Editing a minibinder against an AbiEii/AbiGii family toxin

The target is a nucleotidyl transferase AbiEii/AbiGii toxin family protein from a Verrucomicrobiales bacterium.

Target sequence: MEPSLISADTFIHALSAKHRVVLLGGMAIISHGLSRKTKDVDIWLDPMNTAAAWAAALKECLDVFSGVYLWSLADRCVLAHEDVAGEIEENGVLRVSGFDRDIDVFRRPNELGIESFEEVWQRSVKVLEGGVRLPDPLDLHISKANTGREHDWQDQLFLESLVKARFKERLPVCDLAEATTMLDRFLDPECLQYARTNPHPEVRALALKYLREFEAEGDPYSRDILAAGGWE

Starting binder: MDDDDDLDDEIERYPLRRRLRIRWYLRRLERKALEVGDDELKDAVKDVSDALRDPNIDDDDLFRMLMRVARRFLR

Co-folded model of the target and the binder:
């Protein structure tokens, strides 16, 4: 007779009760409304000041559970607790196994640096059960960028649609500070044209400048947008 | 604002904008690869994605690689 595995949520909530935790990966995308299944849970634990402090925080929360163990994803081997700080410094992620789901715990997610955690935390759109935060769609989009995997492309298309909807809402009406912040994070000729009717001439000029950069590179979509006019 | 401050802002932000434009072309390639299911295109997308993750890649080389792929597949 095999005993039931403890829920991964029990550990995640214990961790989030003491430290800031951001949800990533498939579970975060499902939480934004994409209907699909996922087997794993991906979380971003507060990077803290050092890899050693990070490792200590993880160990403290894991020590109350029996039958759990750590994996180095890079080396594909069991990871001893004394090696956690070095692993997370080098590779930014490790796996916790022994719960009903595997949990990938990040200090440094792909394409998001440690320095980004505070801004991702503050931009989060929702507080989930246990205090875990759901990142905005653009931060998730960035975190899944450049993987080259086909099913990640489907997730990216969904997240992109949410980002574009927000840009469609804001670029016609925002001021220069907001436009600059938005366009420093995401560029798309379709979205740039939403600024065409913005009442601030400096916002229209910024979007037009960026469209011309696309056009100079030979992009036919940007050429068509500029040819249609209406930027005066 | 001071003209020197505007130039400093452009020096810092133009490379960022170039990377964002590269990501836009990659997103279009990914969409096309899903639509048509072409294995050669999927392989090209993976090659560009790998190059984007390489911290040592020269930005001009990356952009030339991407634009060659985009011209071939995004006509």
């Amino acid at each position: 007779m095999e005993p039931s595995l403890i829920s991964a949520d029990t550990f995640i909530h214990a961790l989030s009760a003491k430290h800031r935790v951001v949800l990533l990966g498939g579970m975060a995308i499902i939480s934004h409304g994409l209907s699909r299944k996922t087997k794993d849970v991906d979380i971003w634990l507060d990077p803290m000041n050092t890899a050693a402090a990070w490792a200590a925080a993880l160990k403290e929360c894991l020590d109350v559970f029996s039958g759990v163990y750590l994996w180095s994803l890079a080396d594909r081997c069991v990871l001893a607790h004394e090696d956690v700080a070095g692993e997370i410094e080098e590779n930014g992620v490790l796996r916790v196994s022994g719960f009903d789901r595997d949990i990938d715990v990040f200090r440094r997610p792909n394409e998001l640096g440690i320095e980004s955690f505070e801004e991702v935390w503050q931009r989060s759109v929702k507080v989930l059960e246990g205090g875990v935060r759901l990142p905005d769609p653009l931060d998730l989009h960035i975190s899944k960028a450049n993987t080259g995997r086909e099913h990640d492309w489907q997730d990216q298309l969904f997240l992109e649609s949410l980002v574009k909807a927000r840009f469609k809402e804001r670029l016609p009406v925002c001021d220069l500070a907001e436009a600059t912040t938005m366009l420093d994070r995401f560029l798309d000729p379709e979205c740039l044209q939403y600024a065409r009717t913005n009442p601030h001439p400096e916002v229209r000029a910024l979007a037009l400048k960026y469209l011309r950069e696309f056009e100079a590179e030979g992009d036919p979509y940007s050429r068509d947008i500029l040819a249609a006019g209406g930027w005066e | 604002m001071d003209d020197d401050d505007d130039l400093d802002d452009e020096i810092e932000r133009y490379p960022l904008r170039r990377r964002l434009r590269i990501r836009w072309y990659l997103r279009r390639l990914e969409r096309k690869a899903l639509e048509v299911g072409d294995d050669e295109l999927k392989d090209a997308v993976k090659d560009v994605s790998d190059a984007l993750r390489d911290p040592n890649i020269d930005d001009d080389d990356l952009f030339r690689m991407l634009m060659r792929v985009a011209r071939r597949f995004l006509r």

Every structure and binding outcome here is a computed prediction, not a measurement.

Design 1. Introduce R17M/E30F/K42N into the starting binder, the first baseline, and you get a large decline in predicted binding. The edits remove salt bridges from binder R17 (helix 1) to target E213 and from binder K42 (helix 2) to target E150, and put a ring at position 30, beside target W153. No reliable pose emerges, so blaming the lost charges is only an inference.

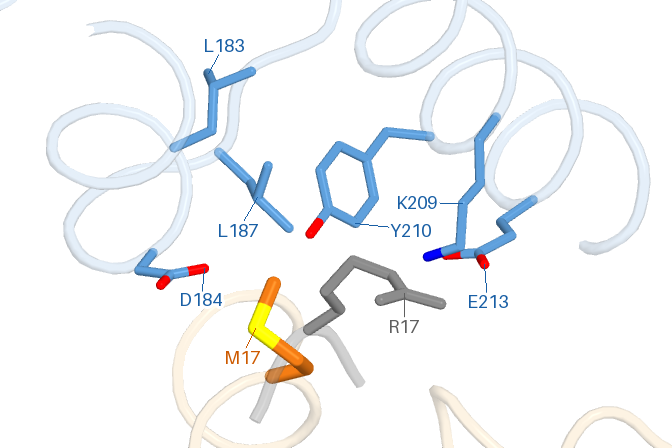
R17M near target L187, K209, Y210 and E213, with the old side chain gray, the new one orange and target residues blue. Dashes in these pictures mark polar contacts in a single prediction; only those that persist from model to model count as bonds in the text.

Design 2. When R13N/R21M/Y25D is introduced into the baseline, predicted binding falls sharply. On binder helix 1, R13 pairs with target D184, R21 with target E213 and E217, and Y25 rests on target F214. The variant has no dependable pose, plausibly because two positive charges vanish and a negative one arrives opposite an acidic surface.

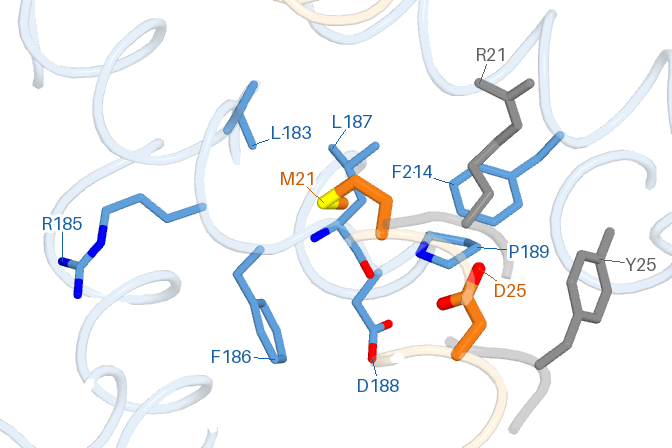
R21M/Y25D, overlaid on the baseline pose, near target L187, D188 and F214.

Design 3. Apply L16I/R31K/K42R, and binding is expected to go down steeply. Binder I16 loses touch with target D184, K31 lacks the arginine's bridge to target E160, and R42 keeps target E150 but leaves W153. The bridges from binder R13 and R17 also disappear. Even conservative swaps alter reach and shape.

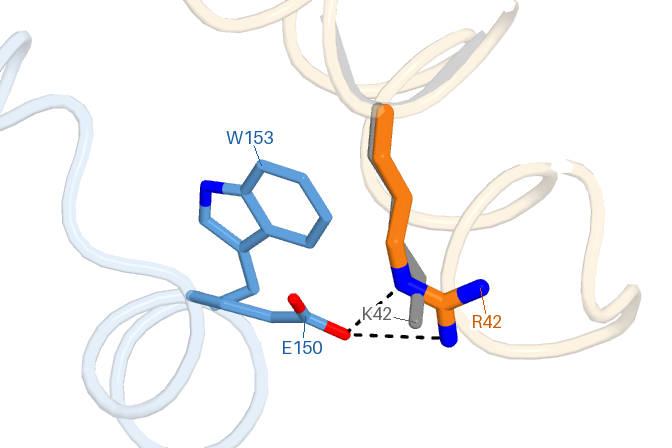
K42R beside target E150 and W153.

Design 4. Relative to the baseline, W24A/S49A/F63R seems to strongly disfavor the modelled complex. Binder W24 lies against target D188, P189, F214 and D219, while S49 touches target N146 and F63, on helix 3, touches target E217. The new pose is uncertain, but alanine probably leaves a gap where the tryptophan sits.

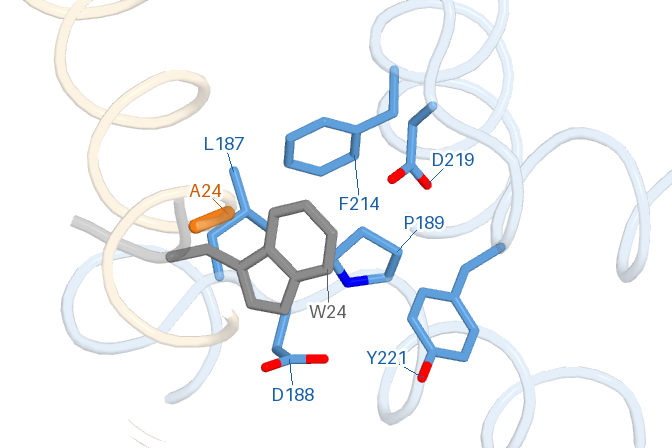
W24A among target D188, P189, F214 and D219.

Design 5. The predicted effect of E10R/R13H/S49Q on binding is highly unfavorable. Binder E10 loses the negative charge that pairs with target K209, R13 gives up the arginine that bridges to target D184, and position 49 grows beside target N146. With no trustworthy pose, repulsion from that lysine is just one candidate cause.

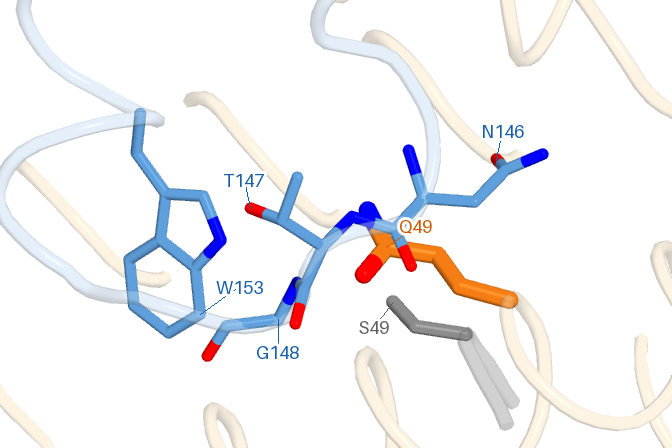
S49Q, overlaid on the baseline pose, near target N146, T147 and G148.

Design 6. With L16R/R27M/E30W, binding is predicted to get weaker. Binder R27 bridges to target E160 and D188 and hydrogen-bonds to the target's L187 backbone, whereas methionine only nestles against target H141, Q156, L157 and E160. Binder W30 meets target W153 and Q156, and R16 finds no lasting partner. The added packing apparently cannot replace the polar links.

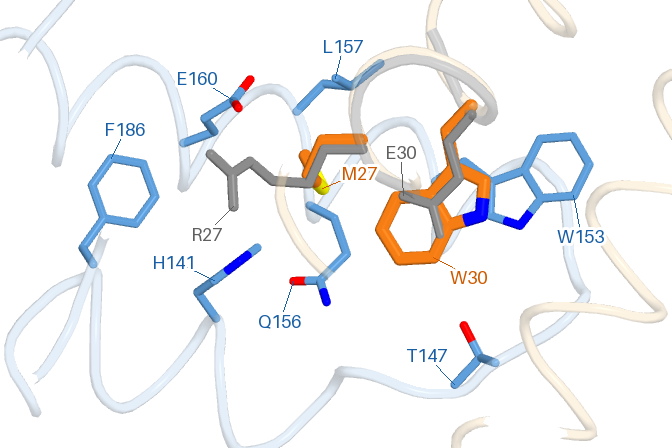
R27M/E30W near target H141, W153, Q156, L157 and E160.

Design 7. Introduce R21F/E30Y/R53N and you get a steep drop in predicted binding. Phenylalanine could suit target F214, but cannot reproduce binder R21's bridges to target E213 and E217. Position 30 gains bulk beside target W153, and position 53 shortens beside target N146. The model settles on no clear pose, leaving the cause open.

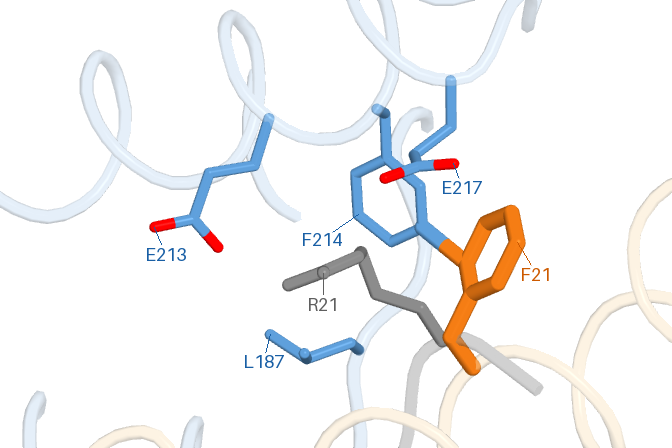
R21F beside target E213, F214 and E217.

Design 8. When R17I/E30S/R71Y is introduced, predicted binding declines. Binder I17 still covers target L187 and Y210 but forfeits the bridge to E213, and the nearby bridges from binder E10 and R13 go too. Binder S30 stays on target W153, while Y71 loses a marginal contact with target E217. New hydrogen bonds from binder Y25 and S49 do not appear to compensate.

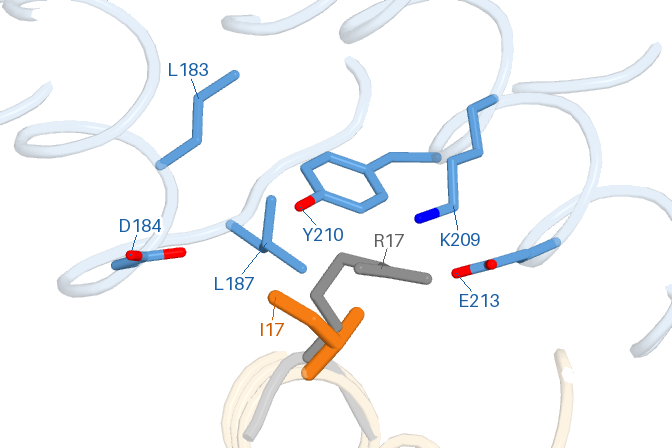
R17I near target L187, Y210 and E213.

Design 9. Apply R13S/Y14R/R21Y, and computed binding goes far down. Binder positions 13 and 14 let go of target D184 and E213, respectively, and Y21 keeps only target F214, losing the arginine's salt bridges. Binder L16, R17 and L20 shed contacts too, suggesting that this stretch of helix 1 loosens.

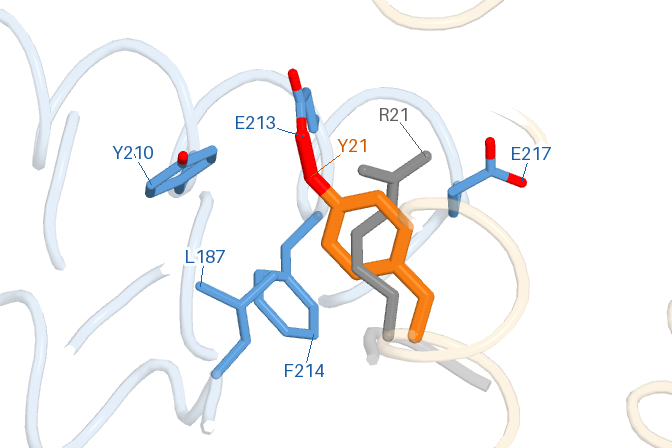
R21Y beside target E213, F214 and E217.

Design 10. Relative to the baseline, L34D/K46F/L52Q seems to heavily disfavor the predicted complex. Binder L34 sits on target W153, Q154 and L157, while K46 and L52 touch the target loop at G148 and N146. No convincing pose results, though aspartate would be a poor chemical match for the largely greasy patch under position 34.

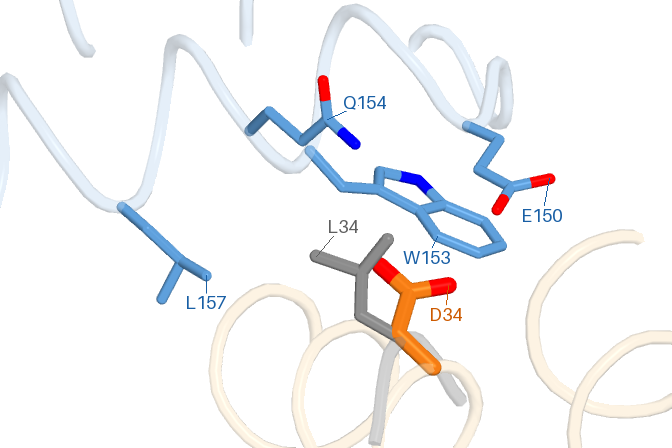
L34D, overlaid on the baseline pose, near target W153, Q154 and L157.

Design 11. The computed effect of Y25L/R31A/R71E on binding is strongly unfavorable. Binder L25 no longer reaches target F214, A31 retains target L157 but cannot bridge to E160, and E71 loses a faint touch on target E217. As in design 3, a lost bridge at position 31 accompanies the decline, though neither design isolates it.

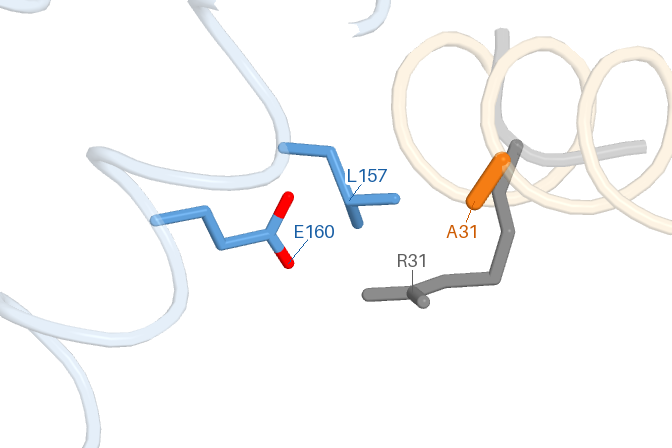
R31A beside target L157 and E160.

Design 12. The expected effect of L34Y/V45W/R53N is that binding gets much weaker. Binder L34 and V45 both press on target W153 from neighboring helices, and R53 touches target N146. The pose becomes unreliable, perhaps because two large rings crowd a site that aliphatic side chains already fill.

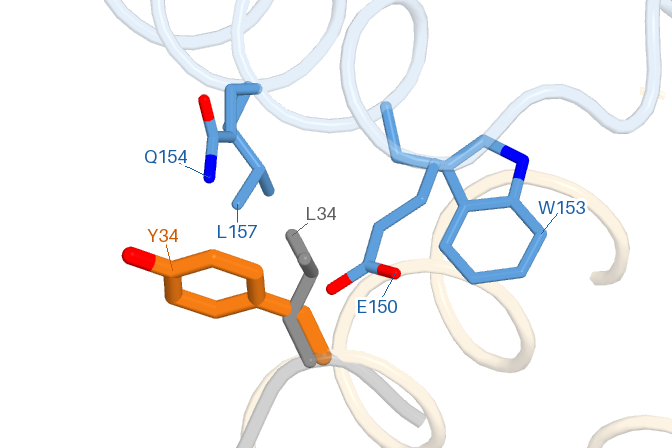
L34Y, overlaid on the baseline pose, near target W153, Q154 and L157.

Design 13. Introduce R27K/R28K/E30D and you get a large loss of predicted binding. Every charge is preserved, yet no firm pose remains. Binder R27 engages target E160, D188 and the L187 backbone, and R28 pairs with target D219. Lysine may lack the reach and hydrogen-bonding range for these jobs, although the shorter acid beside target W153 could also contribute.

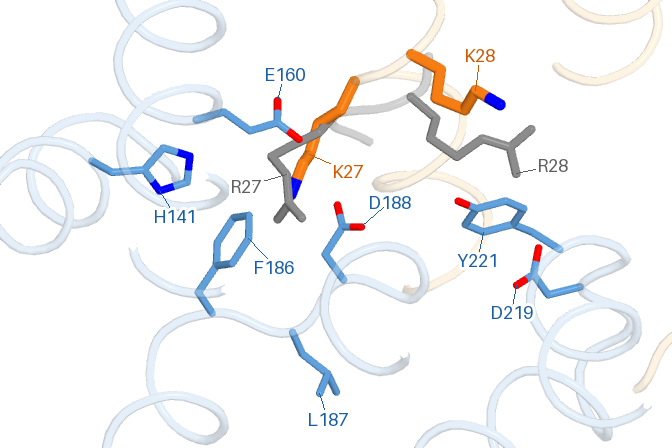
R27K/R28K near target E160, L187, D188 and D219.

Design 14. When E30I/S49A/R53K is introduced, predicted binding improves. Binder I30 keeps target W153 and adds L157, plausibly a better match for these hydrophobic residues than glutamate. On helix 2, A49 only grazes the target's N146 loop, and K53 retains N146. Binder Y25 gains a hydrogen bond to target E217, while R27 loses its bridge to target D188. The credit cannot be divided, and all three edits enter the baseline.

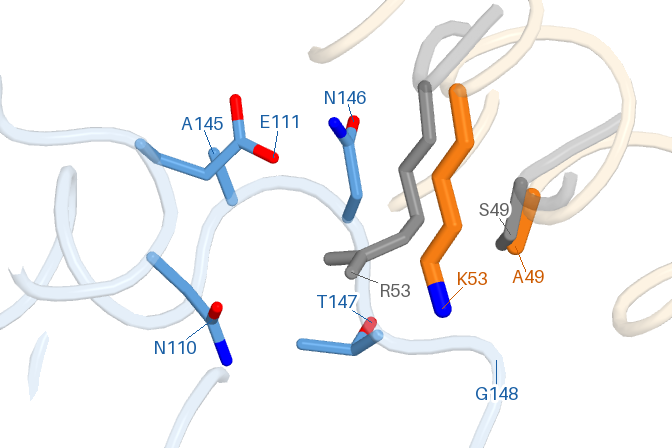
R53K/S49A near target N146, T147 and G148.

Design 15. Apply W24F/M67R/A70E to this new baseline, and binding is expected to go up. Binder F24 still covers target D188, P189 and F214, though it loses the hydrogen bond to D188 and the contact with D219. On helix 3, R67 forms a hydrogen bond to the backbone of target E217, where methionine had no steady contact, and E70 stays off the interface. The new bond may help, but no edit is tested alone. All three carry forward.

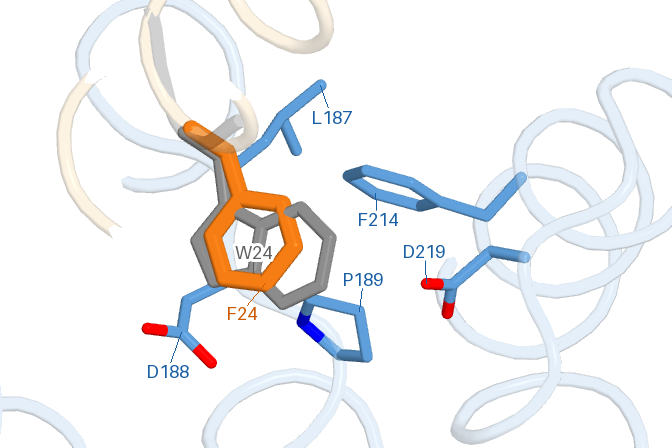
W24F among target D188, P189, F214 and D219.

Design 16. Relative to the baseline, D4L/E40D/F63R seems to disfavor the modelled complex. Binder positions 4 and 40 have no steady target contact before or after, and R63 merely brushes target E217, where phenylalanine packed. The bridges from binder E10 and R13 also vanish, which the local contacts do not explain.

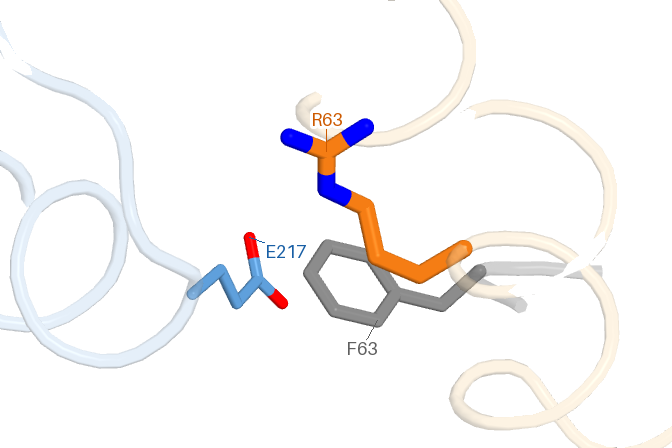
F63R beside target E217.

Design 17. The predicted effect of L20F/Y25I/V45L on binding is very unfavorable. Binder F20 keeps target L187 but loses D184 and R185, I25 gives up target F214 and E217, and L45 stays on target W153. The pose shifts, gaining some contacts but breaking the bridges from binder E10 and R13. The altered shapes probably seat helix 1 differently.

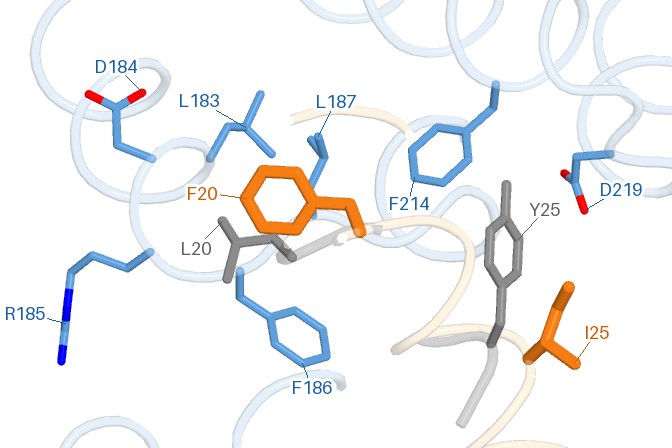
L20F/Y25I near target D184, R185, L187 and F214.

Design 18. With R18L/R27E/R31F, predicted binding gets far weaker. Binder R18 bridges to target E217, and R27 and R31 both bridge to target E160. The edits remove these charges and point an acid toward E160, a plausible reason why no credible pose is found.

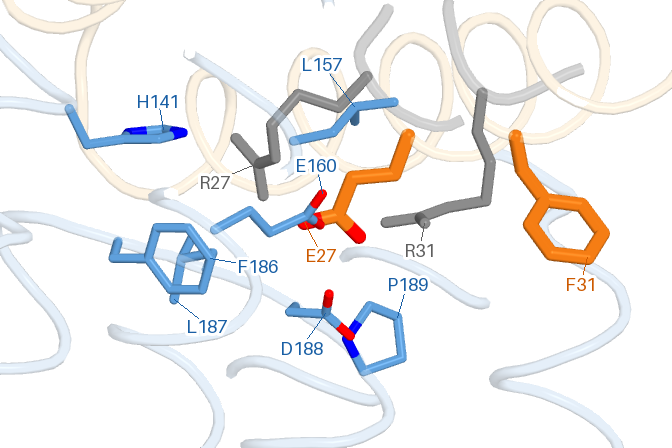
R27E/R31F, overlaid on the baseline pose, near target H141, L157 and E160.

The best predicted binder is design 15, which carries W24F/E30I/S49A/R53K/M67R/A70E relative to the start and has a confidently modelled interface.

Final binder: MDDDDDLDDEIERYPLRRRLRIRFYLRRLIRKALEVGDDELKDAVKDVADALKDPNIDDDDLFRMLRRVERRFLR

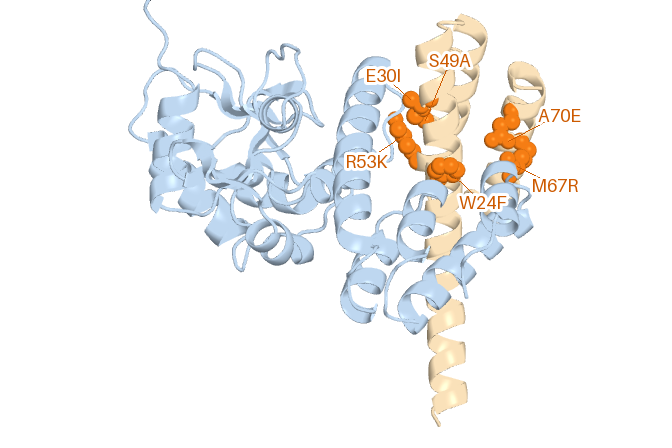
The final complex, with the target pale blue, the binder pale orange and side chains that differ from the start as orange spheres.

Because edits always come in groups, what this target wants must be inferred from patterns. The predictions favor a binder whose first helix presents arginines to the target's acids: R13 to D184, R17 to E213, R18 to E217, R21 to E213 and E217, R27 and R31 to E160, and R28 to D219. Binder E10 complements target K209, while binder K42 and K46 meet target E150.

Among these charges, the models favor closely fitted nonpolar side chains. Binder L20 lies on target L187, the rings of binder F24 and Y25 on target F214, and the aliphatic binder I30, L34 and V45 around target W153. At the edges, binder K53 meets the target's N146 loop, and binder F63 and R67 meet target E217.

The predictions argue against removing the interface arginines, even for lysine, and against adding acids opposite this acidic surface. They also disfavor designs that lose the ring at binder position 24 or 25, or place aromatic bulk at 20, 30, 34 or 45.